# Nanobody variants against a Bacteriovorax response regulatory domain

The target was a response regulatory domain-containing protein from unclassified Bacteriovorax.

Target sequence: MTGKYKFLLVDDEPDIREIYEIFLSNILGKDFKFHFFLNGEECMKFMQNNCTPEDKVFVITDINMPVMDGFTLLKNLKESFQKVEVALCSAYDTNDYKCKGRDLGAIEFLPKPVDFERVASMIEERISS

Starting nanobody (both chains numbered sequentially): QVQLQESGGGLVQAGGSLRLSCKASGILVSLAIMTWYRQAPGKERELVALIDESGITATVDSVKGRFTISRDNVQNTVYLEMNNLKPEDTAVYYCNALRQVAKASYWGQGTQVTVSS

Predicted complex (target, then binder):
Amino acid sequence: MTGKYKFLLVDDEPDIREIYEIFLSNILGKDFKFHFFLNGEECMKFMQNNCTPEDKVFVITDINMPVMDGFTLLKNLKESFQKVEVALCSAYDTNDYKCKGRDLGAIEFLPKPVDFERVASMIEERISS
Amino acid sequence: QVQLQESGGGLVQAGGSLRLSCKASGILVSLAIMTWYRQAPGKERELVALIDESGITATVDSVKGRFTISRDNVQNTVYLEMNNLKPEDTAVYYCNALRQVAKASYWGQGTQVTVSS
Repeated sequence: MTGKYKFLLVDDEPDIREIYEIFLSNILGKDFKFHFFLNGEECMKFMQNNCTPEDKVFVITDINMPVMDGFTLLKNLKESFQKVEVALCSAYDTNDYKCKGRDLGAIEFLPKPVDFERVASMIEERISS
Repeated sequence: QVQLQESGGGLVQAGGSLRLSCKASGILVSLAIMTWYRQAPGKERELVALIDESGITATVDSVKGRFTISRDNVQNTVYLEMNNLKPEDTAVYYCNALRQVAKASYWGQGTQVTVSS
């Protein structure tokens, strides 16, 4: 195995960063680390500068974001990093959004408000494997 | 119009207890992540405890086991029960409401907590 999973969270709401930190550290432990980005472009820059296509990366991204939305981020990630797993998160839980995400290669669709226990569970599965 | 009004602060001796309240209007506390922050003189504001829309709570390590956040949806109020208070808990405590769907955040004016040794 070339490395452990990297966990990337993308949401244009700055306050959600600290909320993720507290919930995930309470559930997964104080030493758990993730990377947080305010938009898809910053997430792509991180991937391009710090990851190879062989790296195990799990991304949870909001869909509706400025600069680069979650669908565009998902498309770009799958084109360049075939092993990346992407879960989409949205307040708009429509079948059209779910189908579009699936067609672009998302592994999961998470409705807002964010279920932090479910997010932690998805992360824990990947840490354990 | 969203308003958050904190109350319950004051002066207390180390080892004592206080209960802070955050009364909300213009927003339902059950539809937001409700968070208590604090800011000590000369320090950055820090998250203390939160309760999400489903009622799931989390606290920072420094207050774990001493502080408890809770919510009363009928009174539209969030509480922070603070036990075994220490001088380092001295700060202005702020209530925050984050509406994830609307991507909007609202702050109260704060309530002073002072813990004397």

All structures and binding outcomes described here were computed, not measured.

## 1. E53K/V101Q

Predicted affinity fell sharply with E53K/V101Q. In the starting template, Glu53 of CDR2 rested against target Pro113, and Val101 of CDR3 against target Ala91. The mutant could not be placed reliably on the target, so the charge reversal and the polar replacement could not be judged separately.

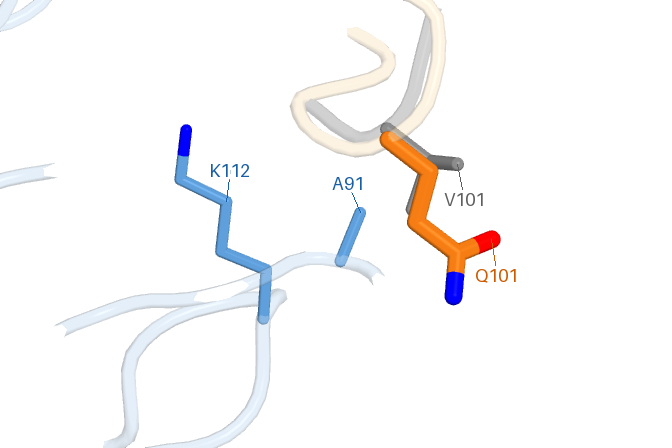
V101Q near target Ala91 and Lys112, with the old side chain gray, the new one orange and target residues blue. Here and below, any dashes link polar atoms that lie close in one sampled model; the text follows the consensus of the predictions, so the two can differ.

## 2. E53M

E53M alone was strongly disfavored by the calculation, and again no dependable binding mode emerged. Methionine might seem a natural partner for target Pro113, so the original contact did not explain why glutamate fared so much better.

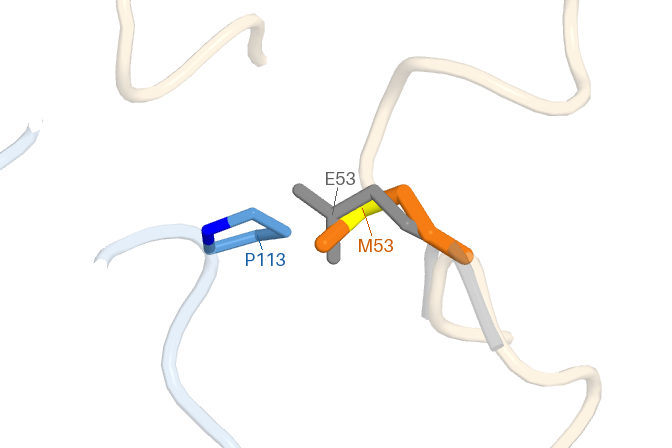
E53M beside target Pro113.

## 3. I33Y/V101Y

I33Y/V101Y was expected to reduce affinity greatly. Ile33 of CDR1 had nestled against target Ile19 and Phe116, a good hydrophobic match. Tyrosine may have been too bulky there or beside target Ala91, but the modelled complex was too uncertain to tell.

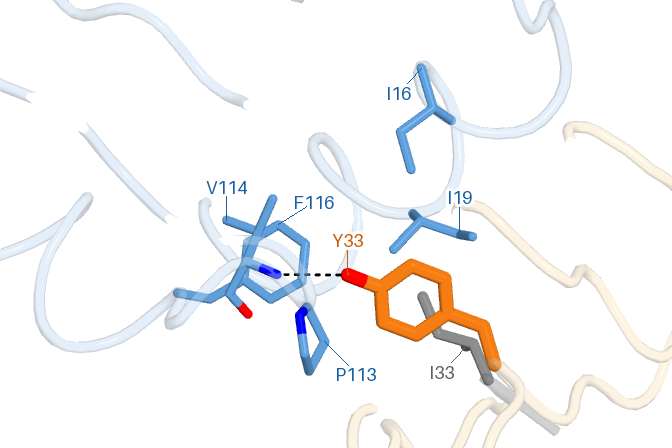
I33Y with target Ile16, Ile19, Pro113, Val114 and Phe116.

## 4. D52L/Q100I

With D52L/Q100I, predicted affinity dropped steeply. Asp52 of CDR2 had touched target Phe23, while Gln100 of CDR3 lay along target Pro113 and Val114 and hydrogen-bonded to the latter's backbone. An isoleucine side chain cannot make that bond, although no trustworthy pose was available to show the consequences.

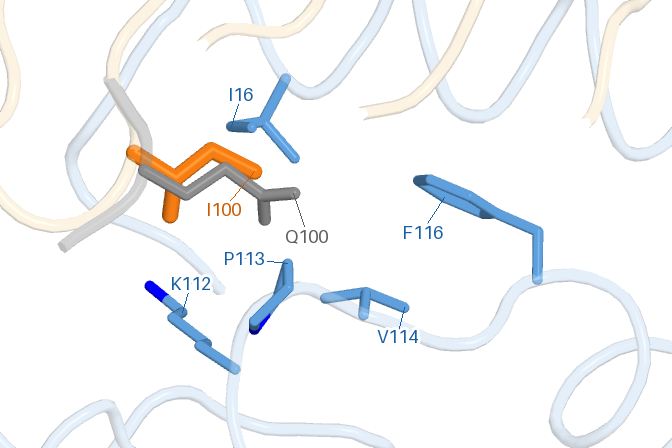
Q100I with target Ile16, Lys112, Pro113, Val114 and Phe116.

## 5. D52L/T59A

The calculation favored D52L/T59A, which became the template. Leu52 kept the contact with target Phe23 and also reached Phe116, plausibly suiting these rings better than a carboxylate. Nearby in CDR2, the backbone hydrogen bond from Thr59 to target Asn26 disappeared, and Ala59 only grazed target Ile22. Neither replacement was isolated, but the tolerance of leucine here pointed to Q100I as the likelier problem in mutant 4.

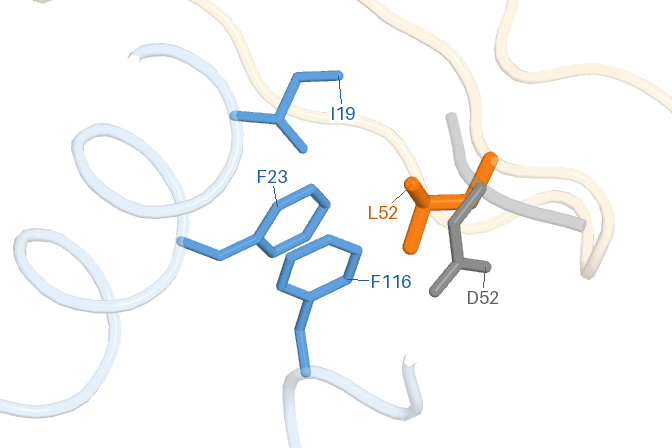
D52L with target Ile19, Phe23 and Phe116.

## 6. E53N/L98Y

Predicted affinity fell far below the template's with E53N/L98Y. Asn53 still met target Pro113, but without a negative charge. In CDR3, Leu98 had fitted against target Glu13, Asp15 and Ile16, whereas Tyr98 lost Asp15, as did the hydrogen bond from binder Ser105. Binder Val101 gained target Lys112. The ring may have disturbed the loop, though Asn53 could share the blame.

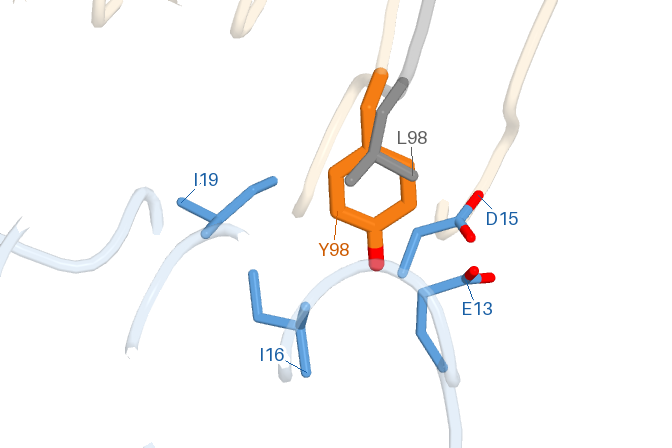
L98Y with target Glu13, Asp15, Ile16 and Ile19.

## 7. L52R/T57R

L52R/T57R was heavily disfavored. Arg52 retained target Phe23 and Phe116 and added a hydrogen bond to the Val114 backbone, while CDR2 residue 57 merely brushed Phe23 before and after. Framework Leu47 lost target Ile22. Bringing charge against an aromatic surface probably cost more than the new bond returned.

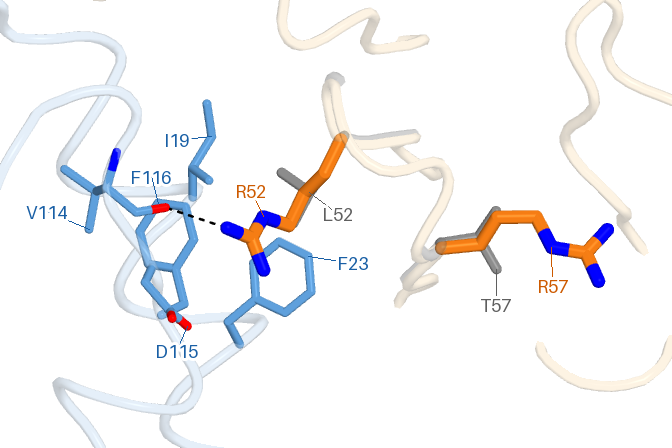
L52R and T57R with target Ile19, Phe23, Val114, Asp115 and Phe116.

## 8. I56E/L98F

I56E/L98F was expected to reduce affinity. In CDR2, Glu56 gave up the isoleucine's contact with target Phe23 and sat near target Glu117, where repulsion was likely. Phe98 kept target Glu13 but lost Asp15 and Ile16. Either change could have accounted for the decline.

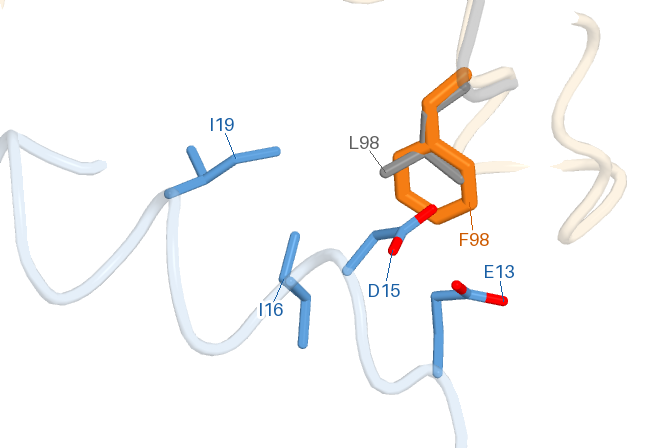
L98F with target Glu13, Asp15, Ile16 and Ile19.

## 9. E53D/L98I

Although conservative, E53D/L98I lowered predicted affinity. The shorter Asp53 still touched target Pro113, and Ile98 held target Asp15 and Ile16 but lost Glu13. Framework Tyr37 gained a hydrogen bond to target Glu18, which did not compensate. Side-chain length or branching seemed to matter even with the chemistry preserved.

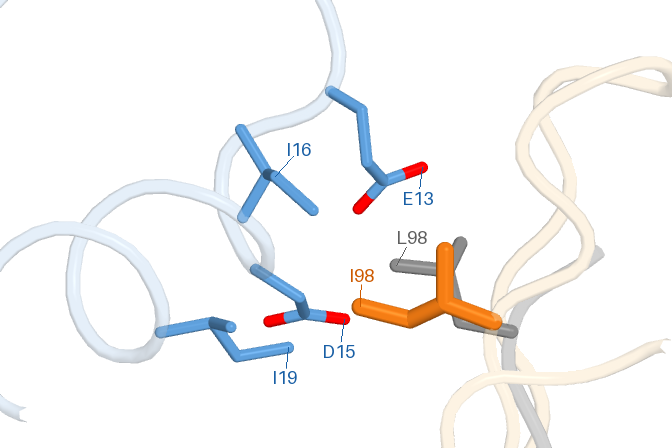
L98I with target Glu13, Asp15, Ile16 and Ile19.

## 10. T57S/L98W

The calculation strongly disfavored T57S/L98W. Ser57, like threonine, hardly met target Phe23. Trp98 kept target Glu13 and Ile16 and extended to Ile19, but both it and binder Ser105 lost hold of target Asp15. The resemblance to mutant 6 suggested that a large ring fitted poorly here.

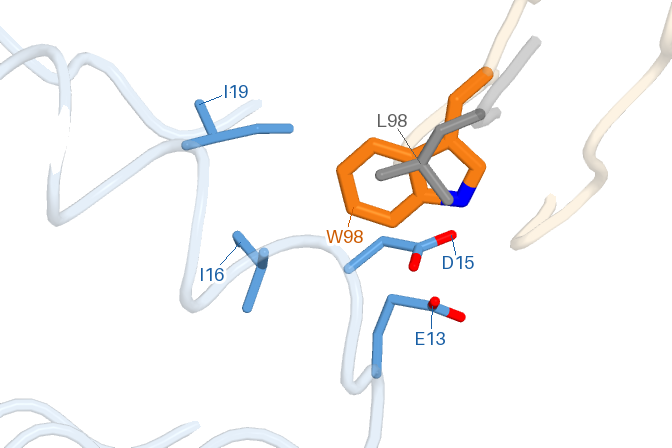
L98W with target Glu13, Asp15, Ile16 and Ile19.

## 11. L52E/N96E

L52E/N96E brought a large fall in predicted affinity. Glu52 touched target Phe23 but no longer Phe116. At the base of CDR3, Asn96 had only skimmed target Asp15; Glu96 put a like charge beside it, and binder Ser105 lost its hydrogen bond there. Both acids appeared misplaced, one against a hydrophobic patch and the other against another acid.

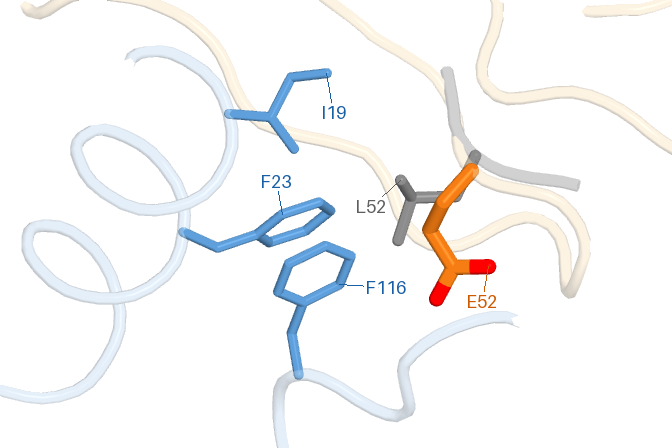
L52E with target Ile19, Phe23 and Phe116.

## 12. A58L/N96Y

Predicted affinity rose with A58L/N96Y, and this mutant became the template. In CDR2, Ala58 had reached only target Phe23, whereas Leu58 spanned Ile22, Phe23 and Asn26, probably covering the helix face more fully. Tyr96 leaned against target Asp15 and hydrogen-bonded to it, while binder Ser105 lost its own bond to that residue. Framework Tyr37 bonded to target Glu18. Either replacement could have driven the gain.

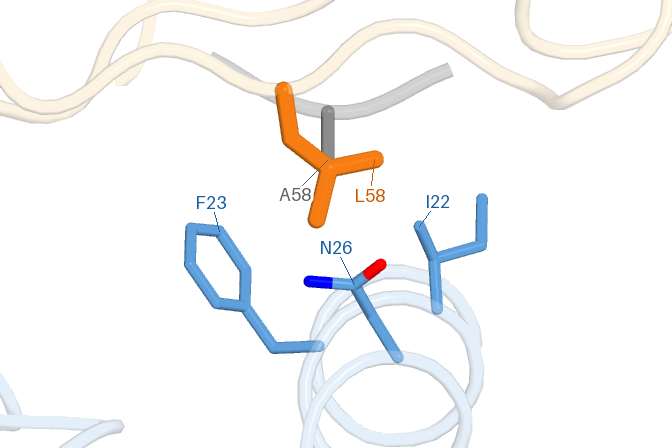
A58L with target Ile22, Phe23 and Asn26.

## 13. L52P

L52P left predicted affinity essentially unchanged and was not carried forward. Proline preserved the contacts with target Phe23 and Phe116, although binder Ile56 slipped off Phe23. The position seemed to need nonpolar character more than leucine's particular shape.

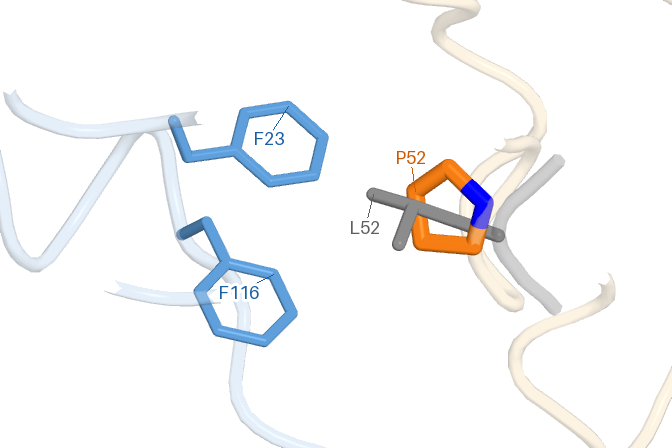
L52P with target Phe23 and Phe116.

## 14. L98F/V101E

L98F/V101E was disfavored by the calculation. In this template Leu98 touched only target Glu13, and Phe98 added Ile16. Glu101 kept the valine's contact with target Ala91 and reached Lys112 and Pro113, without forming a salt bridge to the lysine. These broader contacts did not explain the decline.

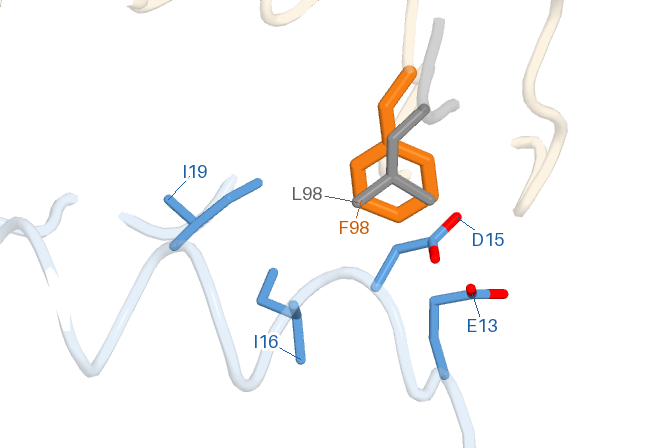
L98F with target Glu13, Asp15, Ile16 and Ile19.

## 15. A104G

A104G was expected to enhance affinity and entered the template. Neither alanine nor glycine at this CDR3 position made steady contact with the target, so the effect was presumably indirect. Glycine allows backbone angles that are unfavorable for alanine, and may have let the loop settle more comfortably.

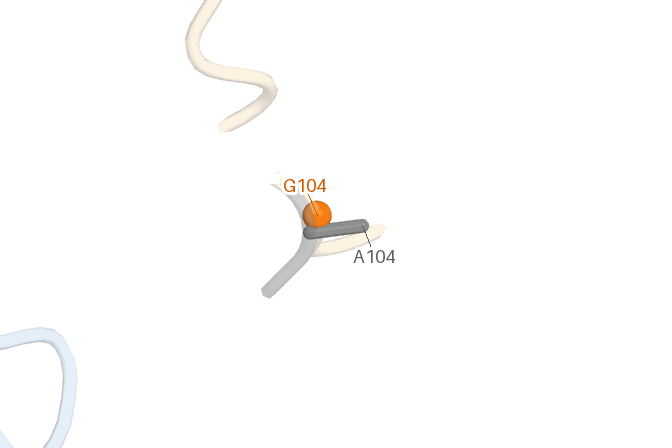
A104G, with no target residue close enough to be drawn.

## 16. L52F/Y96N

Predicted affinity rose with L52F/Y96N, which was adopted. Phe52 added target Ile19 to Phe23 and Phe116, as binder Leu50 and Ile56 withdrew from Phe23. Framework Leu47 gained target Ile19 and a backbone hydrogen bond to Glu18, and binder Val101 gained target Pro113. The restored Asn96 gave up the tyrosine's bond to target Asp15, and binder Tyr37 lost its bond to Glu18. Better filling of the hydrophobic patch was a plausible cause, though the replacements were not separated.

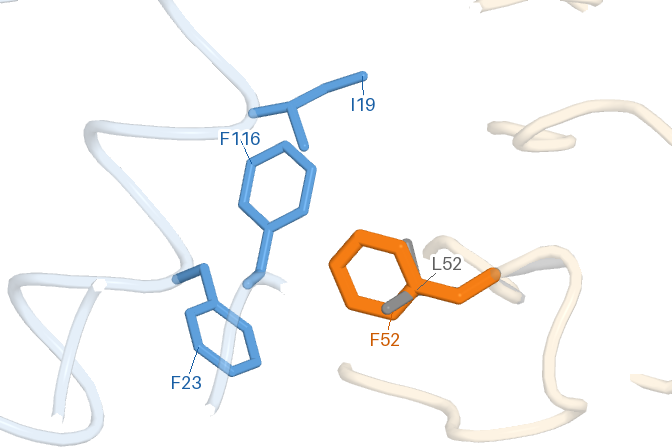
L52F with target Ile19, Phe23 and Phe116.

## What the predictions favor

Mutant 16 was the best overall, with a confidently modelled interface and a predicted affinity far above that of the starting nanobody. It carried D52F/A58L/T59A/A104G.

Final sequence: QVQLQESGGGLVQAGGSLRLSCKASGILVSLAIMTWYRQAPGKERELVALIFESGITLAVDSVKGRFTISRDNVQNTVYLEMNNLKPEDTAVYYCNALRQVAKGSYWGQGTQVTVSS

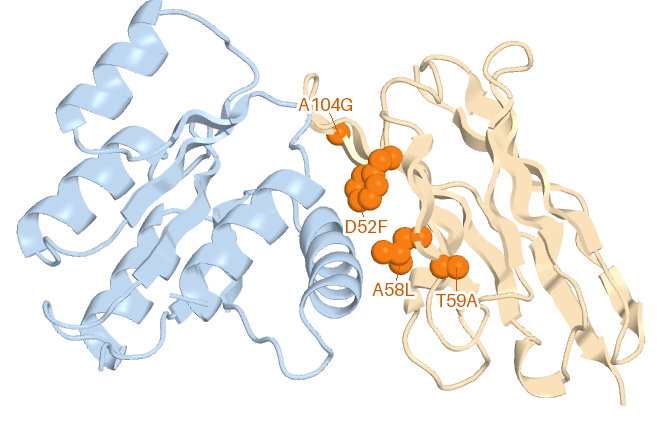
The final complex, with the target pale blue, the binder pale orange and side chains differing from the start as orange spheres.

The predictions favored nonpolar coverage of target Ile19, Ile22, Phe23 and Phe116. Binder Phe52 and Leu58 supplied it, together with Ile33, Leu47, Leu50 and Val60. Position 52 accepted leucine, proline or phenylalanine.

Around this patch, the favored design offered polar partners. Binder Lys103 formed salt bridges with target Asp12 and Asp62, Gln100 bonded to the target's Val114 backbone, and Ser105 and Trp107 bonded to target Asp15. Framework Asp61 paired with target Lys30, and framework Lys64 with target Asn26. Of these, only Gln100 was ever replaced. The calculation also preferred glycine at binder position 104, and no mutant altering Glu53, Leu98 or Val101 improved on its template.

The features to avoid, mostly inferred from paired replacements, were charge at binder position 52, acids at 56 or 96 facing target Glu117 or Asp15, aromatic rings at 98, tyrosine at 33 or 101, and loss of the side-chain hydrogen bond at 100.